The target is the RNase III domain of Ribonuclease 3 from Treponema succinifaciens, a member of an enzyme family that cuts double-stranded RNA. The site is a mostly helical, hydrophobic surface with basic residues along one edge.

Target sequence: IGFVQSSINYQFKNLQLLEQAFTRKSYSEEHPELQNNEVLEFYGDEILDFFVTKMMYKRFSRILNNELVSEKNEGELTKLKSILVSKESLARCMYNIGFSKFLYLGKSDEKNEVYKSKSVNEDLFEAIIGAVAADCD

Starting minibinder, 64 residues: MSEEEEEEYRRLRRELRAAEERVLERAERGELGSTEEANREFFQVFVMYAPEEFYWGPRRRRSR

Predicted complex (target, then binder):
């Protein structure tokens, strides 16, 4: 977990949030005292969507004469957003960074090597971002 | 907010703006995950956005 903090250049105030982000439901089912990462994933998904939208707004839009003027039309913005928040983009990024190997997995998930799956890697991406946001609050 | 905290915030903000521009350009070119550096920066831009939005934002507005 310390490796993850240095790799993302963010130091958690509450490191338990990062641990929670790495805790799959299958693991918490075998360790009932632990919270799993599903709520962090939920918040992370919504937060990512907001950040991408804000990113695009700041880059491509401004107010001129009390009206919003955009360098990109709605269709172009929609296409770019879909690329940035696609399951494929999130999963590819997380898989290539390699953090999914550090997930806390229950026995069946470990046996099935779920750390390689797109959905698991997408979930981890979202959960880590949710944890960072919660730690910033 | 101390002068040191204000300078750190301004530096973070500059770094974030540069990173988001690169990430958006890569996405437009189909190069979002083309290199290890691109993948790291794509993830890191969101990590940098959280403190900008949730930690520094309210403090910046109040410091005015």
């Amino acid at each position: 977990i310390g490796f993850v903090q240095s790799s993302i250049n963010y130091q958690f105030k509450n490191l338990q949030l990062l641990e929670q982000a790495f805790t799959r439901k299958s693991y918490s089912e075998e360790h009932p005292e632990l919270q799993n990462n599903e709520v962090l994933e939920f918040y992370g998904d919504e937060i990512l969507d907001f950040f991408v939208t804000k990113m695009m707004y700041k880059r491509f839009s401004r107010i001129l004469n009390n009206e919003l003027v955009s360098e990109k039309n709605e269709g172009e913005l929609t296409k770019l957003k879909s690329i940035l928040v696609s399951k494929e983009s999130l999963a590819r990024c997380m898989y290539n960074i390699g953090f999914s190997k550090f997930l806390y997995l229950g026995k069946s998930d470990e046996k099935n090597e779920v750390y390689k799956s797109k959905s698991v890697n997408e979930d981890l991406f979202e959960a880590i971002i949710g944890a960072v946001a919660a730690d910033c609050d | 907010m101390s002068e040191e905290e204000e300078e750190e915030y301004r530096r973070l903000r500059r770094e974030l703006r540069a990173a988001e521009e690169r990430v958006l350009e890569r996405a437009e070119r189909g190069e979002l995950g083309s290199t290890e550096e691109a993948n790291r920066e794509f993830f890191q831009v969101f990590v940098m956005y959280a403190p900008e939005e949730f930690y520094w934002g309210p403090r910046r507005r109040r410091s005015r």

The binder has two helices joined by a loop. Its second helix sets F42, F43 and F46 around target F125, while its first runs past target M55, K58 and R59. All structures and binding effects here are predicted by computation, not measured in a laboratory. Each round makes substitutions in the best binder so far, called the reference.

## Round 1: position 43

What happens when F43V shrinks a central side chain of the second helix?

The substitution is predicted to be neutral, and the reference stays. Valine keeps target I8, M94 and F125 but no longer reaches I97, I128 or I129. Neighbours may compensate: binder R40 now meets target I97, and binder V47 meets target I8 and V132.

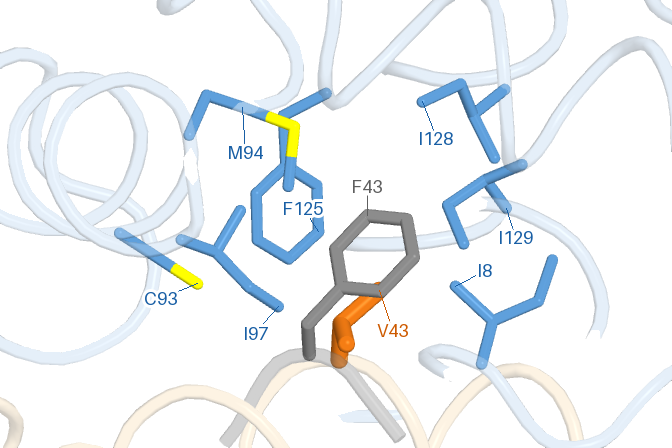
F43V, with the old side chain in gray, the new in orange, and target residues including I8, M94 and F125 in blue. In every panel, a dashed line is a polar contact in that particular model; some don't hold up in repeat predictions, and the text doesn't count them.

## Round 2: around the loop

How do G33L and S34A in the loop fare with N39T in the second helix?

They are predicted to be beneficial and enter the reference. Where glycine only grazed target R92, leucine lies against target S89, R92 and C93. Binder T39 keeps the contact with target C93, and position 34 still has no lasting partner. The added nonpolar surface of L33 is a plausible cause, though it is not tested alone.

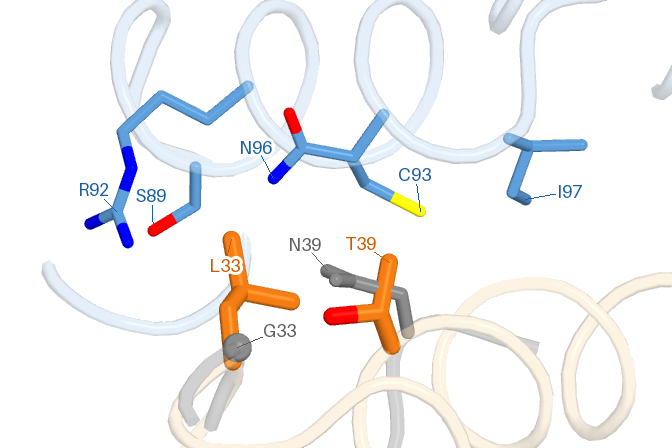
G33L and N39T beside target S89, R92 and C93.

## Round 3: positions 20, 32 and 42

What do E20R, L32F and F42H do together?

The set is predicted to be strongly deleterious and is dropped, with no reliable placement of the binder. In the reference, E20 pairs with target K58, L32 touches target L84, and F42 sits among target L84, L90, C93 and F125. Charge reversal, loop crowding or a polar ring in a hydrophobic pocket could each be responsible.

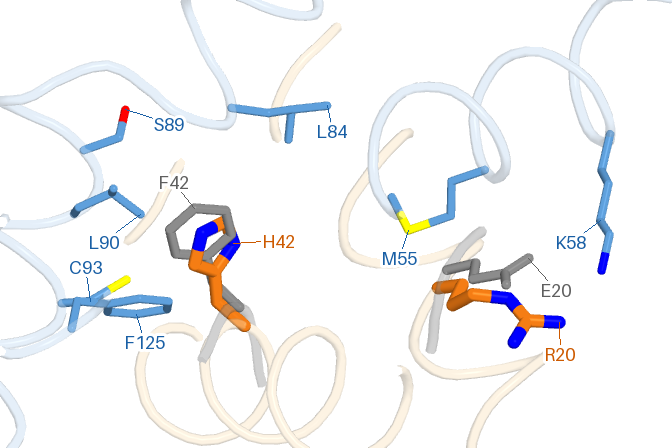
F42H and E20R with target M55, K58, L84 and F125.

## Round 4: along the second helix

What follows from F43Y, E52D and R60W?

A deleterious effect is predicted, so the reference stands. Tyrosine brings a hydroxyl into nonpolar surroundings and loses target I128 and I129. The shorter aspartate gives up a salt bridge to target K58, while neither residue at binder position 60 engages the target. Either loss could matter.

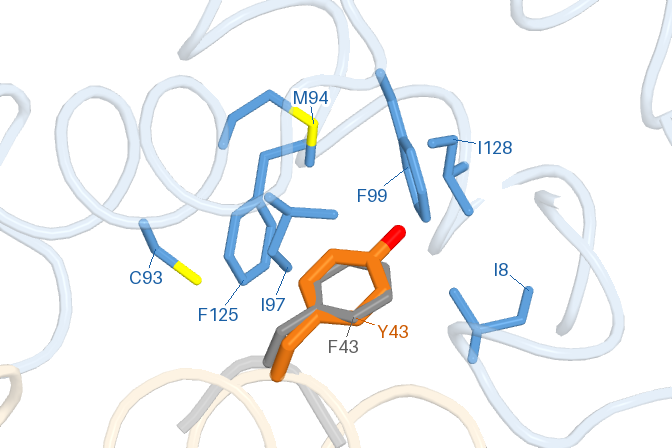
F43Y among target I8, M94, I97 and F125.

## Round 5: positions 42 and 50

How does the second helix respond to F42P and A50I?

This pair is predicted to be strongly deleterious and is discarded. No dependable bound structure emerges. Proline removes the ring that met target L84 and L90 and tends to break helices, while isoleucine may crowd the space alanine occupied by target F51, V132 and A133.

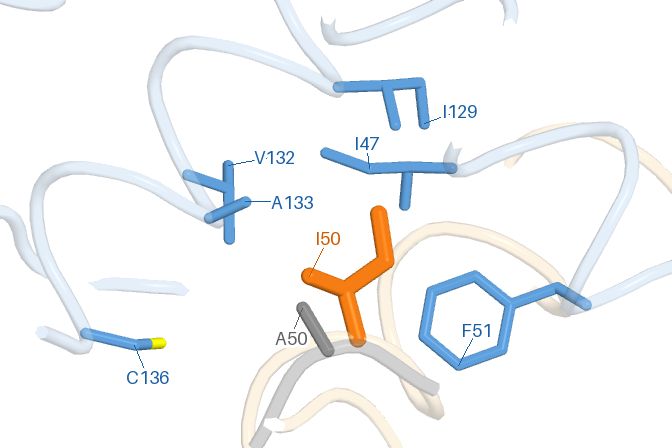
A50I near target F51, V132 and A133.

## Round 6: position 53

What comes of trading a charge for a large ring with E53W?

The trade is predicted to be deleterious and is not kept. Glutamate touched target F50 and F51 and formed a salt bridge with target K54. Tryptophan meets target I47 and F51, but the bridge goes, and binder A50 and F54 lose target F51. The ring apparently fails to repay those losses.

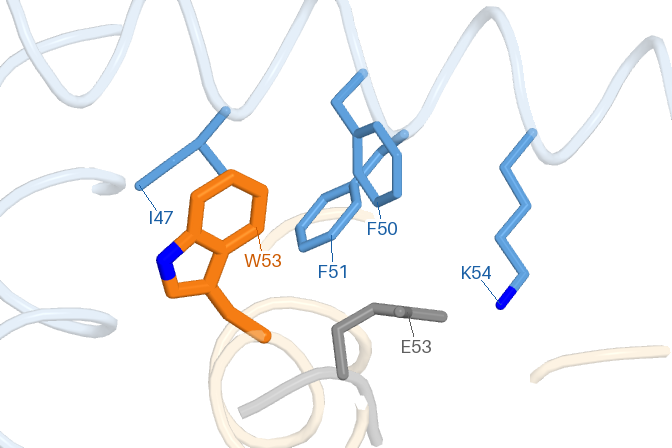
E53W beside target I47, F50, F51 and K54.

## Round 7: positions 32 and 42

Do the conservative substitutions L32I and F42Y make a difference?

They are predicted to be deleterious, leaving the reference unchanged. Isoleucine still touches target L84, and tyrosine keeps the old ring's partners while adding a hydrogen bond to the L84 backbone. Burying the hydroxyl may cost more than that bond returns, but the local contacts do not settle the cause.

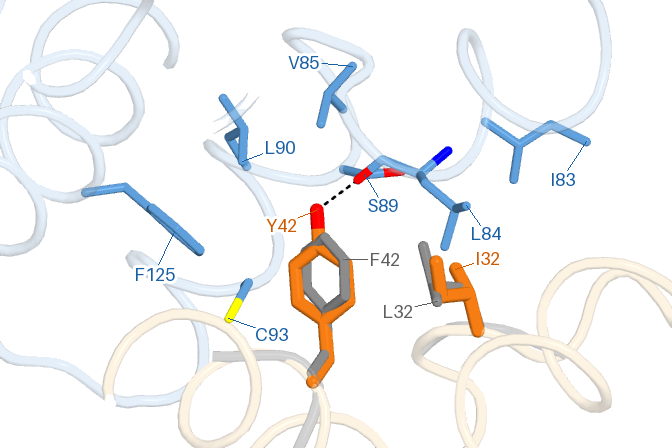
F42Y and L32I around target L84, L90 and F125.

## Round 8: position 49

What is the effect of removing a second-helix ring with Y49A?

Y49A is predicted to be beneficial and is carried forward. Tyrosine lay against target F51, K54 and M55, whereas alanine touches only F51. Binder E52 gains a salt bridge with target K54, suggesting that the bulky ring stood in the way of this charge pair.

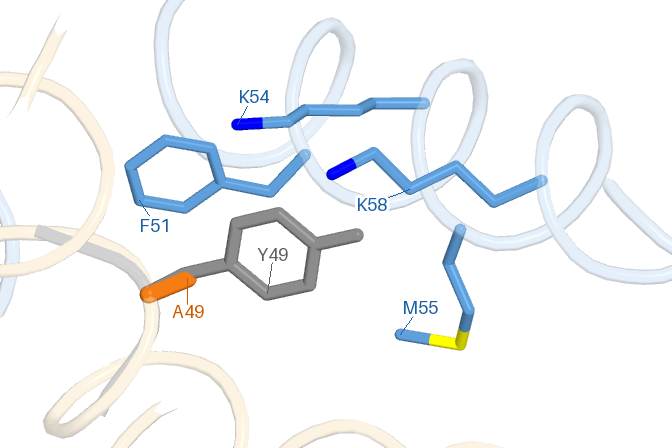
Y49A next to target F51, K54 and M55.

## Round 9: positions 20, 33 and 50

Where do E20R, L33Y and A50Y take the design?

The combination is predicted to be strongly deleterious and is set aside, its binding geometry uncertain. Arginine puts positive charge near the target's basic edge. One tyrosine replaces the leucine against target S89, R92 and C93, and the other may be too large beside target F51 and V132. Their effects cannot be separated.

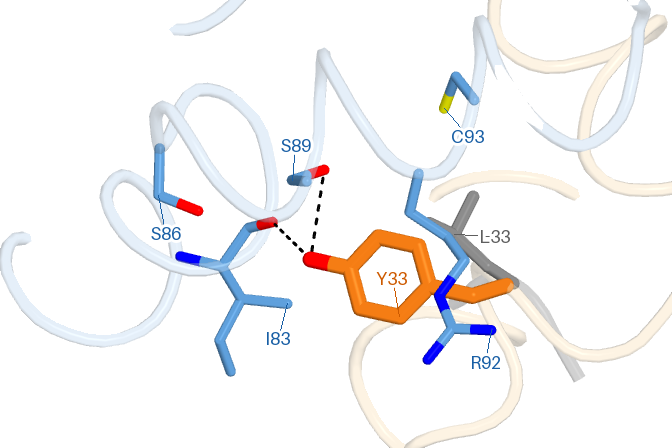
L33Y with target S89, R92 and C93.

## Round 10: positions 43 and 49

How do F43L and A49S compare with the reference?

Together they are predicted to be deleterious, and neither is retained. Leucine gains target F99 but loses I128 and I129. Serine, like alanine, touches target F51, though it is more polar and less suited to a helix. Either might contribute.

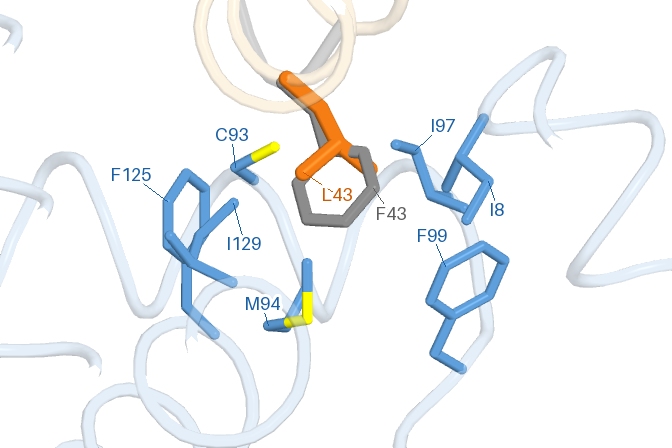
F43L among target I8, F99, F125 and I129.

## Round 11: both helices

What happens with E21P, F46H and P51V?

These are predicted to be deleterious and are dropped. Histidine puts polar atoms among target L48, F51, F125 and I129 and loses phenylalanine's contact with target V52. Proline replaces a glutamate that only brushed target R59 and may distort the first helix. Valine keeps target C136 and adds Y10, evidently without rescuing the set.

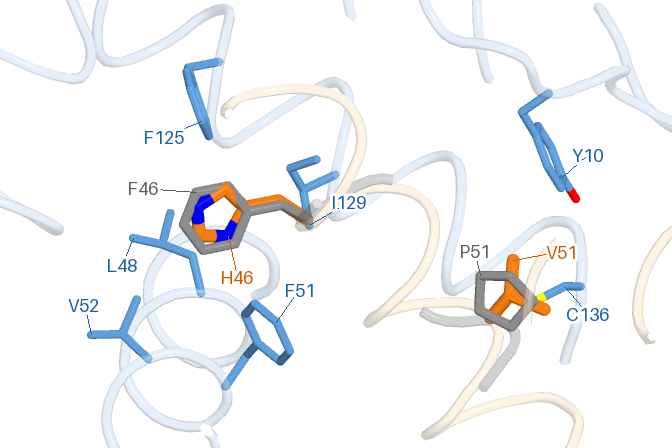
F46H and P51V with target Y10, L48, V52 and C136.

## Round 12: position 28

Does E28L, near the end of the first helix, change anything?

It is predicted to be neutral, so glutamate stays. The salt bridge with target K72 gives way to nonpolar contact with target K72 and L80, which seems a roughly even exchange.

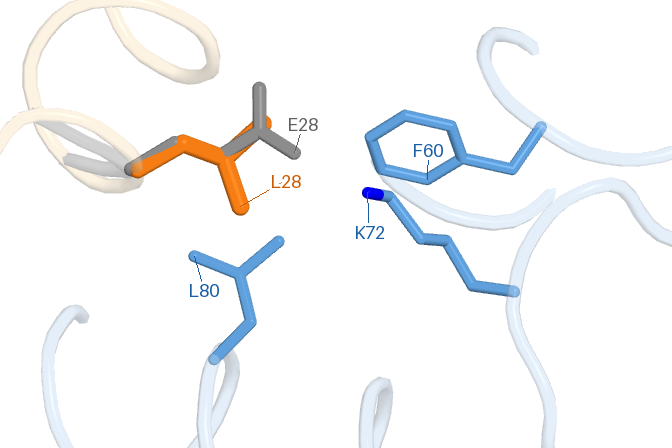
E28L beside target F60, K72 and L80.

## Round 13: positions 28 and 43

What results when E28A accompanies F43L?

The prediction is deleterious, and the reference holds. Alanine loses the bridge to target K72 and scarcely reaches target L80, offering little in return. Leucine again exchanges target I128 and I129 for F99. Both substitutions could carry a cost.

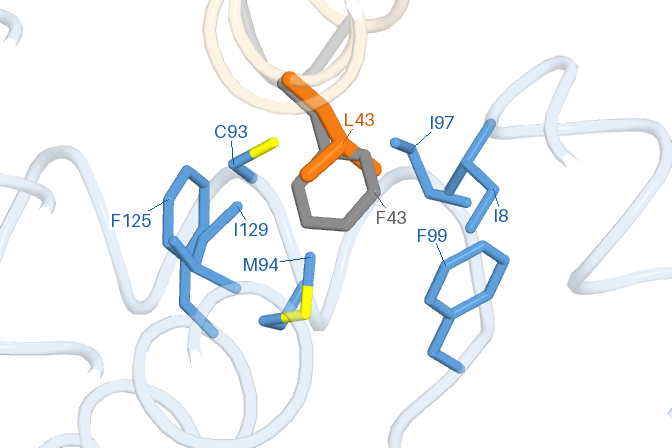
F43L near target M94, I97, F99 and F125.

## Round 14: positions 20 and 21

What does shortening adjacent first-helix residues with E20S and E21D do?

The pair is predicted to be beneficial and joins the reference. Their own contacts persist: serine rests on target M55 and aspartate skims target R59. Nearby, binder V23 and V45 gain target M55, binder L24 gains target M56, and binder R17 is no longer close to the like charges of target K54 and K58. The helix may be settling more snugly, with less repulsion.

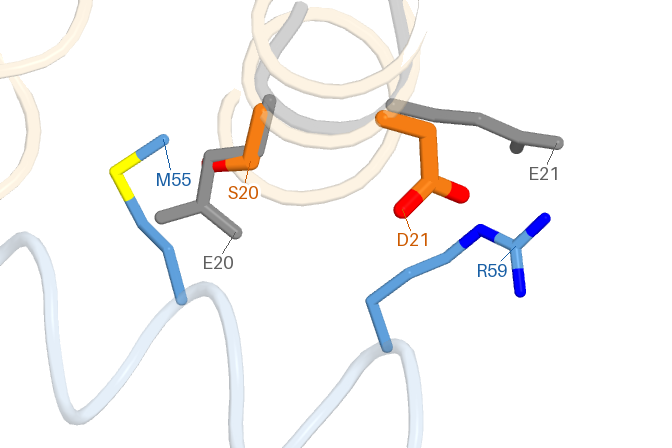
E20S and E21D by target M55 and R59.

## Round 15: position 43

What does F43L do on its own?

Alone, it is predicted to be strongly deleterious, so phenylalanine remains. Leucine once more gains target F99 and loses I128 and I129, and binder Q44 shifts its hydrogen bond from the backbone of target I8 to that of S7. Lost reach cannot be the whole explanation, since valine also lost I128 and I129 yet was neutral in the starting design.

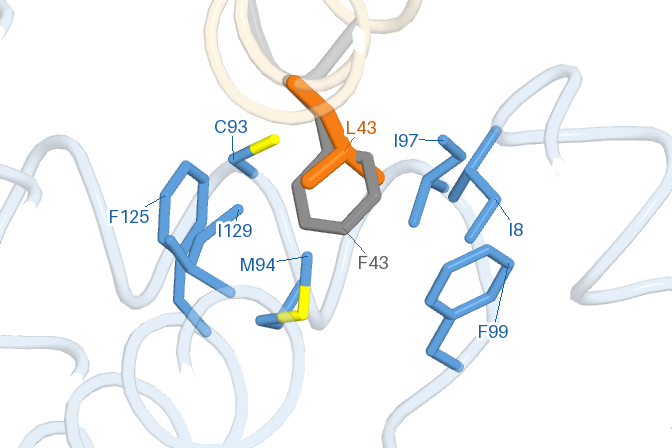
F43L with target I8, F99 and I129.

## Round 16: positions 17 and 60

What follows when R17E and R60V replace binder arginines?

They are predicted to be strongly deleterious and are not adopted. Glutamate forms a salt bridge with target K58, which arginine hardly touched, and position 60 still lacks a steady partner. However, binder E52 loses its bridge to target K54, and binder V45 and A50 lose target M55 and F51, respectively. These losses may contribute, but do not clearly explain so large an effect.

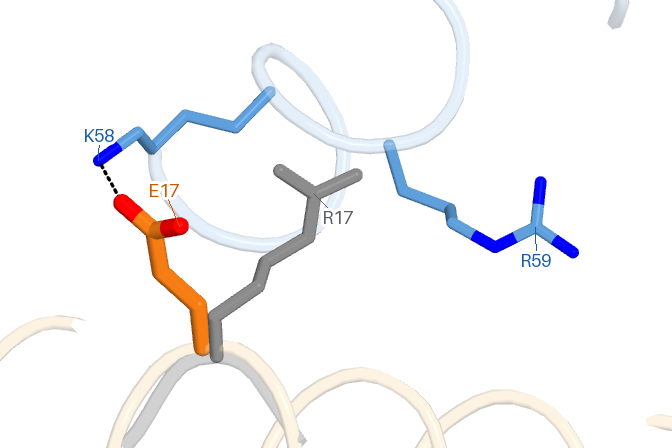
R17E beside target K58 and R59.

## What the target wants

The best design carries E20S, E21D, G33L, S34A, N39T and Y49A. It is predicted to bind far better than the start, with a confidently modelled interface.

Final sequence: MSEEEEEEYRRLRRELRAASDRVLERAERGELLATEEATREFFQVFVMAAPEEFYWGPRRRRSR

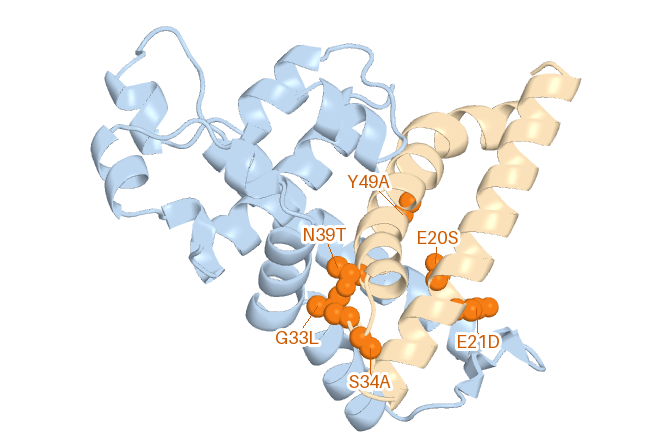
The final complex, with the target pale blue, the binder pale orange and side chains that differ from the start as orange spheres.

The predictions favor a hydrophobic core of binder F42, F43 and F46 around target F125, flanked by loop leucines at 32 and 33. Valine is tolerated at 43 in the starting design, while every variant with leucine there fares worse.

Around that core, they favor alanine at binder positions 49 and 50, the shorter serine and aspartate together at 20 and 21, and glutamates at 52 and 53 facing target K54. Binder position 28 accepts glutamate or leucine.

They disfavor tryptophan at 53 and, on evidence from combined substitutions only, polar rings in the core, arginine at 20, bulk at 50 and new prolines within the helices. An added hydrogen bond or salt bridge does not ensure better predicted binding, so each is best judged alongside what changes around it.